The target was the molybdopterin synthase sulfur carrier subunit from Artemia franciscana.

Target sequence: MNPLLYTGVMKTVKTLFFASAKQSVGLTESVISLEKDNYLGRELLDLIIQQFRELEELRPSLTLAVNEEYISLDDTLHAETIFEVAVIPPLSGG

Starting nanobody, numbered sequentially rather than by an antibody scheme: QVQLVESGGGSVQAGGSLRLSCAASGKTFSINTMGWFRQAPGKEREGVAALWTRLGYTYYADSVKGRFTVSLDNAKNTVYLQMNSLKPEDTALYYCAAKERVATEPLKAEEYDYWGQGTQVTVSA

Predicted structure:
């Protein structure tokens, strides 16, 4: 068995949840594992929701910030440069 | 390059109100976080309130929740801090701060890139 194949699966990335996303997940912070070298913003969002299925109802409205910068779903992101992802729903009226 | 100028400080009796203003100039479209901090003599600077300029989220220190409100006027590039029900413990030099990125810990001073020179607030018993 090749040890590099066994360990080459993941880069762990801190994931932060805000507002209703935090309420739905029940956590302020967690991690996700990135297996690919590159992600579209939409693929990163899909990965997060696959792990935190409570976010599915919020999916159409979520904004992501990667390394403190807002991204679009069409942005291409290099996994090795991603250290933090913030999951931010829209501000509710109240 | 962003410059910040605070105004609106002064003296007021406990229970009173003041409204601080922070006028931003320069490359203000690049600013994604704005915050208010304060420092009393002999104490460390502490976060009071902050705002994510694009998404409108606001954050408050527990000691000011329900009494202080931060808001933004995009047309004037000005952030405000409305301070109601003021207490002597609110006496401090108040600073406006700004960050180009989205501050995920918005009440921590270490997050901020630009600072104003401060405006004094004094609350007498």
């Amino acid at each position: 068995m090749n040890p590099l194949l066994y360990t080459g699966v993941m880069k762990t990335v801190k994931t932060l949840f805000f507002a209703s996303a935090k309420q739905s997940v029940g956590l302020t912070e967690s991690v996700i594992s990135l297996e690919k070298d590159n992600y579209l913003g939409r693929e990163l969002l899909d990965l997060i929701i696959q792990q935190f299925r409570e976010l599915e109802e919020l999916r159409p409205s979520l904004t992501l910030a990667v390394n403190e910068e807002y991204i679009s779903l069409d942005d291409t992101l290099h996994a090795e440069t991603i250290f933090e992802v913030a999951v931010i729903p829209p501000l509710s009226g109240g | 390059q962003v410059q910040l100028v605070e105004s609106g400080g002064g003296s007021v009796q406990a229970g009173g109100s003041l409204r601080l203003s922070c006028a931003a100039s320069g490359k203000t479209f690049s600013i994604n976080t704005m915050g208010w901090f304060r420092q009393a003599p002999g104490k460390e600077r502490e976060g009071v309130a902050a705002l994510w300029t694009r998404l409108g989220y606001t954050y408050y220190a527990d000691s000011v929740k329900g009494r202080f409100t931060v808001s933004l006027d995009n047309a004037k590039n000005t952030v405000y801090l409305q301070m109601n029900s003021l207490k002597p413990e609110d006496t401090a030099l108040y600073y406006c701060a700004a960050k180009e990125r989205v501050a995920t810990e918005p009440l921590k001073a270490e997050e901020y890139d630009y600072w104003g020179q401060g405006t004094q607030v004094t609350v007498s018993a």

All structures and outcomes described here were predicted computationally, and none has been verified in the laboratory.

The first round changed V to K at position 102, in the binder's CDR3. The valine had rested against target E68 and Y70, and its backbone had formed a hydrogen bond with that of E68. Predicted affinity decreased sharply, and the starting design remained the incumbent, the best design so far. The variant could not be placed reliably on the target. Probably a site that suited a compact, nonpolar side chain could not accommodate a long, charged one, even with a glutamate nearby.

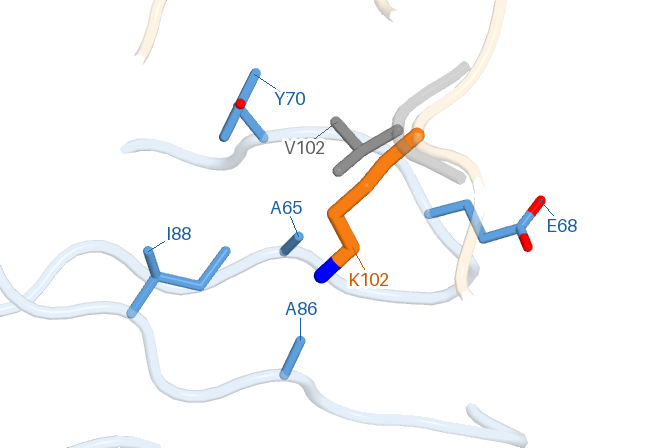
V to K at position 102, overlaid on the earlier pose, with the old side chain in gray, the new one in orange and target A65, E68, Y70, A86 and I88 in blue. Here and below, any dashes link polar atoms that lie close in one sampled model; the text follows the consensus of the predictions, so the two can differ.

In the second round the edit was R to A at position 54, in CDR2, where the arginine had lain against target Y70. It was computed to be strongly unfavorable and was discarded. No dependable binding mode emerged, which suggested that a methyl group was too small to replace the arginine's long side chain over the tyrosine ring.

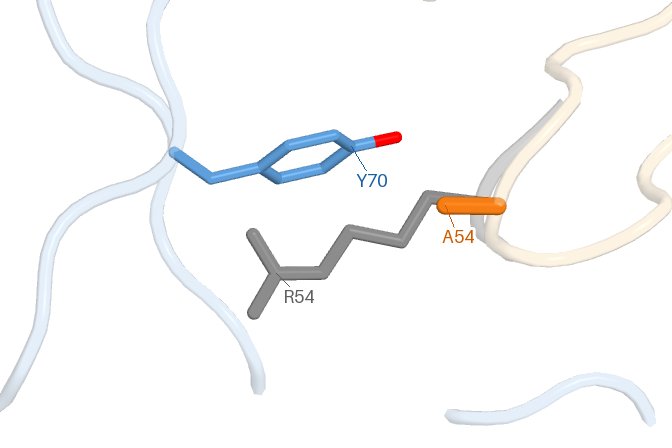
R to A at position 54, overlaid on the earlier pose, beside target Y70.

The third round changed R to Q at position 101. This CDR3 arginine had contacted target E68 and E69 and formed a salt bridge with the latter. The variant was far inferior by the score, and its position on the target was uncertain. Neutral glutamine cannot form a salt bridge, and the starting interface may have been unable to spare that attraction.

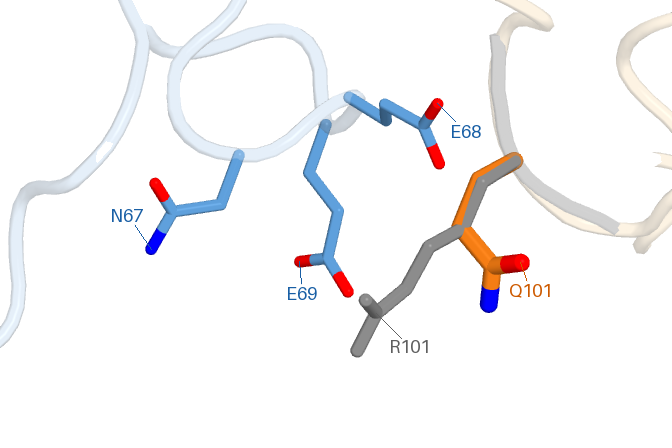
R to Q at position 101, overlaid on the earlier pose, with target N67, E68 and E69.

Next came W to F at position 52, a CDR2 residue that had been seated against target F18 and I88. Predicted affinity was much lower, so the tryptophan stayed. There was no trustworthy complex to inspect, but the smaller phenylalanine ring plausibly covered too little of this hydrophobic patch.

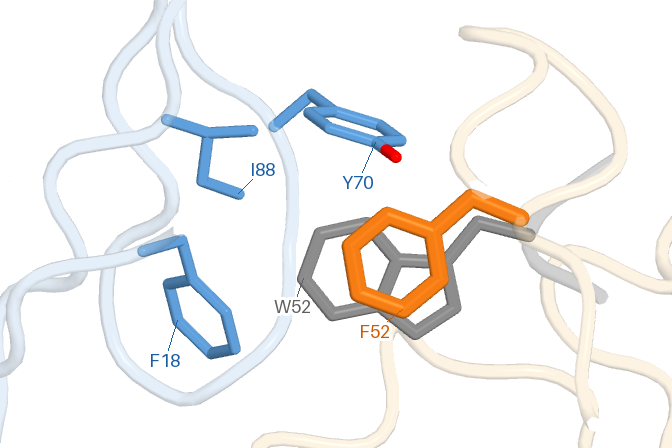
W to F at position 52, with target F18, Y70 and I88.

The fifth round changed L to Y at position 55, also in CDR2, where leucine had nestled among target T63, Y70 and I88. This edit was expected to hurt considerably and was not kept. The variant had no well-defined placement, perhaps because a larger, rigid ring with a polar tip did not fit the space that leucine had filled.

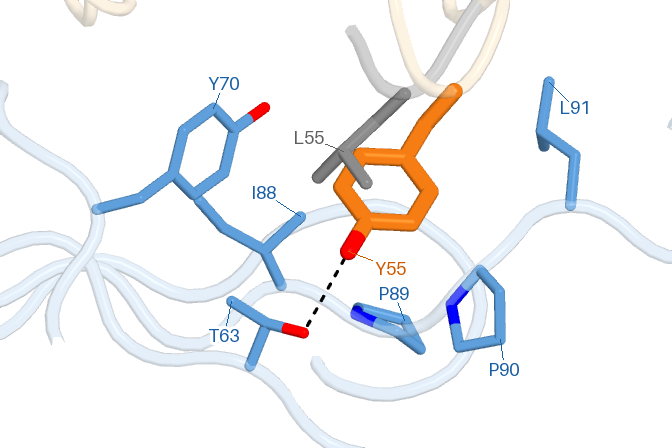
L to Y at position 55, with target T63, Y70, I88 and P89 to L91.

The sixth round changed E to K at position 111, in CDR3. The glutamate had been close to another negative charge, target E68. Predicted affinity increased, and the variant became the incumbent. K111 made no persistent contact with the target, but binder T104 gained hydrogen bonds to target E68 and E84, including one from its backbone to E68. The benefit therefore probably came from relieving repulsion and letting the loop settle against an acidic surface.

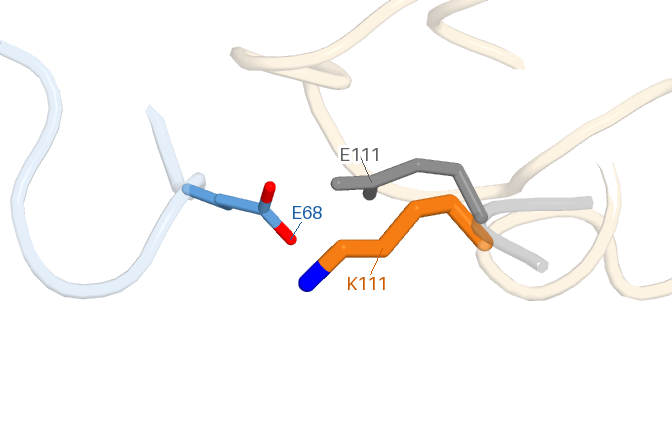
E to K at position 111, near target E68.

With K111 in place, the seventh round changed K to I at position 108, a CDR3 residue that had no lasting contact with the target. Predicted affinity was essentially unchanged, and the incumbent stood. Isoleucine did not engage the target either, so its added hydrophobic surface presumably had nothing to act on.

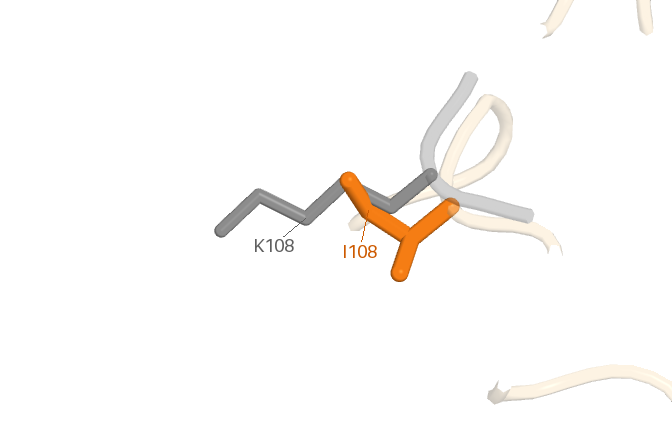
K to I at position 108, with no target residue near enough to be drawn.

The eighth round changed R to Y at position 54, where the arginine still leaned on target Y70. The edit was computed to be about neutral, and arginine was retained. Y54 preserved the contact with Y70, although binder N32 lost its own contact with that residue. Taken with the alanine result, this suggested that the position needed a large surface more than a positive charge.

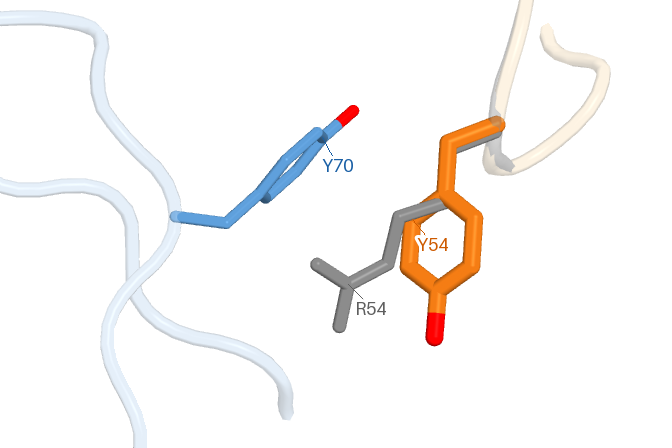
R to Y at position 54, beside target Y70.

The ninth round changed T to S at position 104, in CDR3. The threonine had touched target L16 and F18 and made hydrogen bonds to E68 and E84. Predicted affinity was lower, and the edit was dropped. Serine kept the bonds to E68 but lost the bond to E84 and both hydrophobic contacts, while the salt bridge from binder K99 to target E68 also disappeared. Threonine's extra methyl group probably supplied packing and helped orient the hydroxyl.

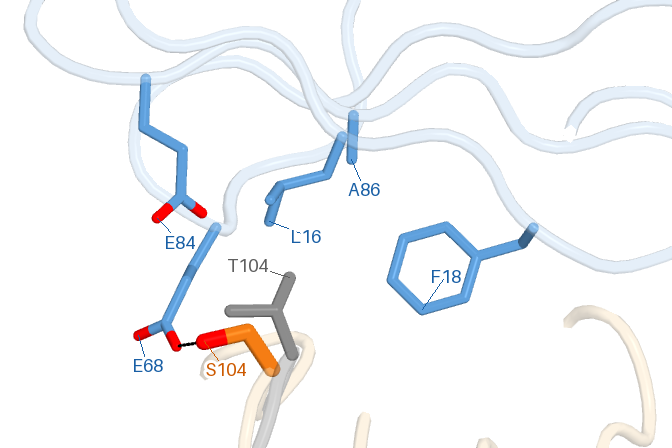
T to S at position 104, with target L16, F18, E68, E84 and A86.

In the tenth round the edit was F to S at position 29, a CDR1 residue that had not consistently touched the target. The variant was about level with the incumbent by the score and did not replace it. Serine made no stable contact either, consistent with a position outside the interface.

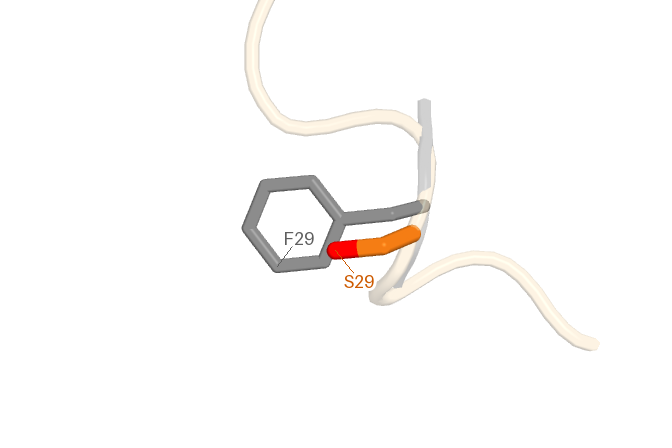
F to S at position 29, with no target residue near enough to be drawn.

The eleventh round changed A to Y at position 103, in CDR3, where alanine had only grazed target E68. The edit was computed to be highly unfavorable, and alanine was kept. No reliable complex was obtained, and the loss of so slight a contact hardly explained the result. A bulky ring may have displaced the neighboring binder residues V102 and T104, both of which engaged the target.

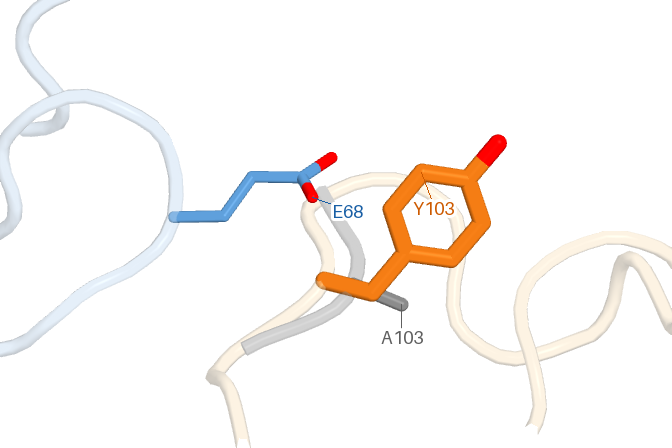
A to Y at position 103, near target E68.

The twelfth round changed Y to S at position 57, in CDR2. The tyrosine had contacted target A19, I88, P89 and L91 and formed a hydrogen bond to the backbone of P89. Predicted affinity was much higher, and this variant, carrying S57 and K111, became the incumbent.

Serine formed hydrogen bonds to the backbone of both P89 and L91. Binder L55 gained a contact with target P90 and a backbone-to-backbone hydrogen bond with L91, while binder Y59 came to rest on target F18. In exchange, binder T104 gave up its contact with F18 and its hydrogen bonds to E68. Removing the ring probably let CDR2 approach the target's P89 to L91 loop closely enough to pair with its backbone. A side chain with many contacts may thus still obstruct a better arrangement.

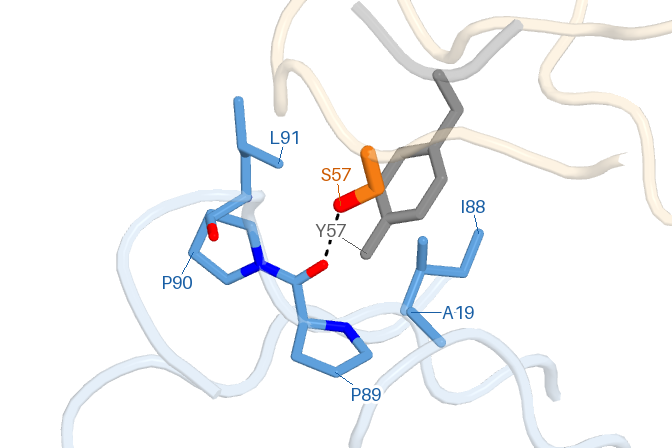
Y to S at position 57, with target A19, I88, P89, P90 and L91.

The thirteenth round changed P to Q at position 106, in CDR3, where the new incumbent's proline sat against target F18. Predicted affinity decreased steeply, and proline was retained. The variant's binding mode was unresolved. Flexible, polar glutamine may have sacrificed both a nonpolar contact with the aromatic ring and the restraint that proline imposed on the loop.

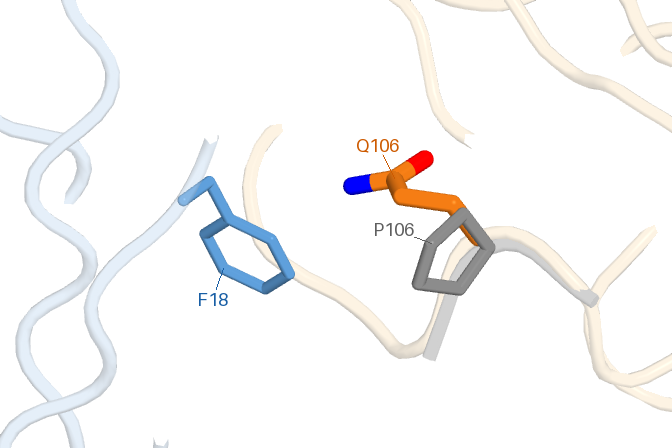
P to Q at position 106, overlaid on the earlier pose, beside target F18.

The fourteenth round changed T to I at position 104. The threonine now touched target L16 and E84 and was hydrogen-bonded to E84. The edit was expected to hurt badly and was rejected. No convincing complex was predicted. Isoleucine is branched like threonine but is larger and lacks the hydroxyl, so it probably crowded the site while leaving E84 without its partner. Together with the serine result, this pointed to a need for both the hydroxyl and the methyl group.

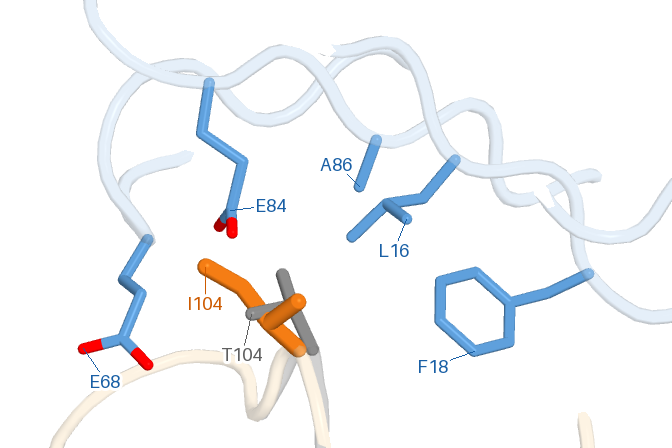
T to I at position 104, overlaid on the earlier pose, with target L16, F18, E68, E84 and A86.

The fifteenth round changed R to V at position 54, again replacing the arginine that lay on target Y70. The variant was inferior by the score and was set aside. Valine still touched Y70, while binder N32 no longer did. That loss had also accompanied the neutral tyrosine edit, so it was unlikely to be the whole explanation. More plausibly, the short valine covered Y70 less fully than arginine or tyrosine, although these edits were made on different incumbents.

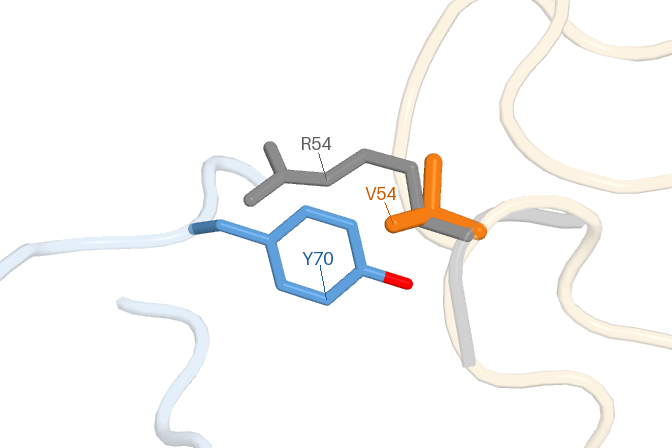
R to V at position 54, beside target Y70.

The sixteenth round repeated R to Q at position 101, now alongside S57 and K111. Here the arginine had lain against target E68, formed salt bridges with E68 and E69, and made a hydrogen bond to the backbone of N67. Predicted affinity hardly moved, and the incumbent was retained. Glutamine kept only the packing against E68, so the contacts alone did not explain the tolerance. The contrast with the third round suggested that an interface improved elsewhere depended less on this charge.

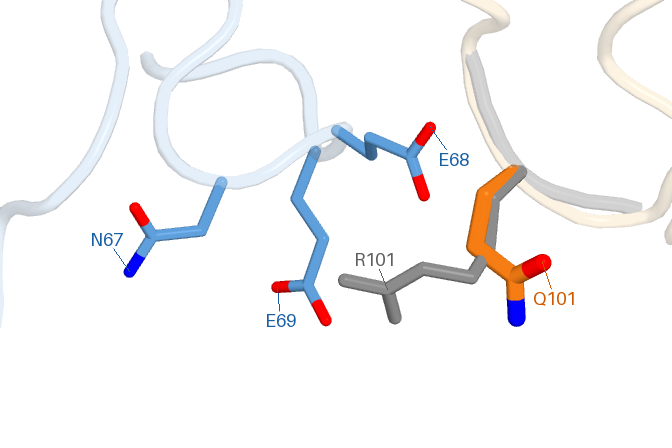
R to Q at position 101, with target N67, E68 and E69.

The best design overall combined Y to S at position 57 with E to K at position 111. It was far superior to the starting nanobody by the score, and its interface was predicted with confidence.

Final sequence: QVQLVESGGGSVQAGGSLRLSCAASGKTFSINTMGWFRQAPGKEREGVAALWTRLGSTYYADSVKGRFTVSLDNAKNTVYLQMNSLKPEDTALYYCAAKERVATEPLKAEKYDYWGQGTQVTVSA

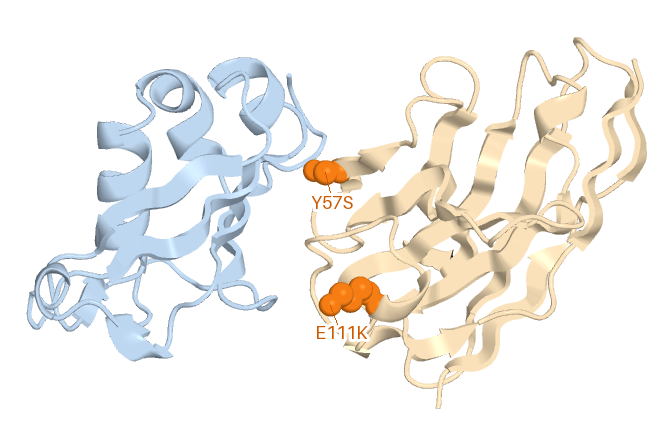
The whole final complex, with the target in pale blue, the binder in pale orange and the side chains that differ from the start as orange spheres.

Against this target, the predictions favored an interface carried mainly by CDR2 and CDR3. In CDR2, they favored tryptophan at position 52 over target F18 and I88, leucine at 55 among target T63, Y70 and I88, and a large side chain, arginine or tyrosine, at 54 against Y70. At position 57 they preferred a small hydrogen-bonding residue, serine, facing the backbone of target P89 and L91. In CDR3, they favored a compact valine at 102, paired through its backbone with target E68, a small residue at 103, threonine at 104 between target L16 and E84, and proline at 106 against target F18.

Binder K99 and R101 complemented the target's acidic E68 and E69, although the charge at 101 became dispensable in the improved design, and the edits at positions 29 and 108 made little difference. The predictions argued against a negative charge at 111, shrinking the side chains at 52 and 54, placing a bulky ring at 55, 57 or 103, putting a long charged residue at 102, and giving up the threonine at 104 or the proline at 106.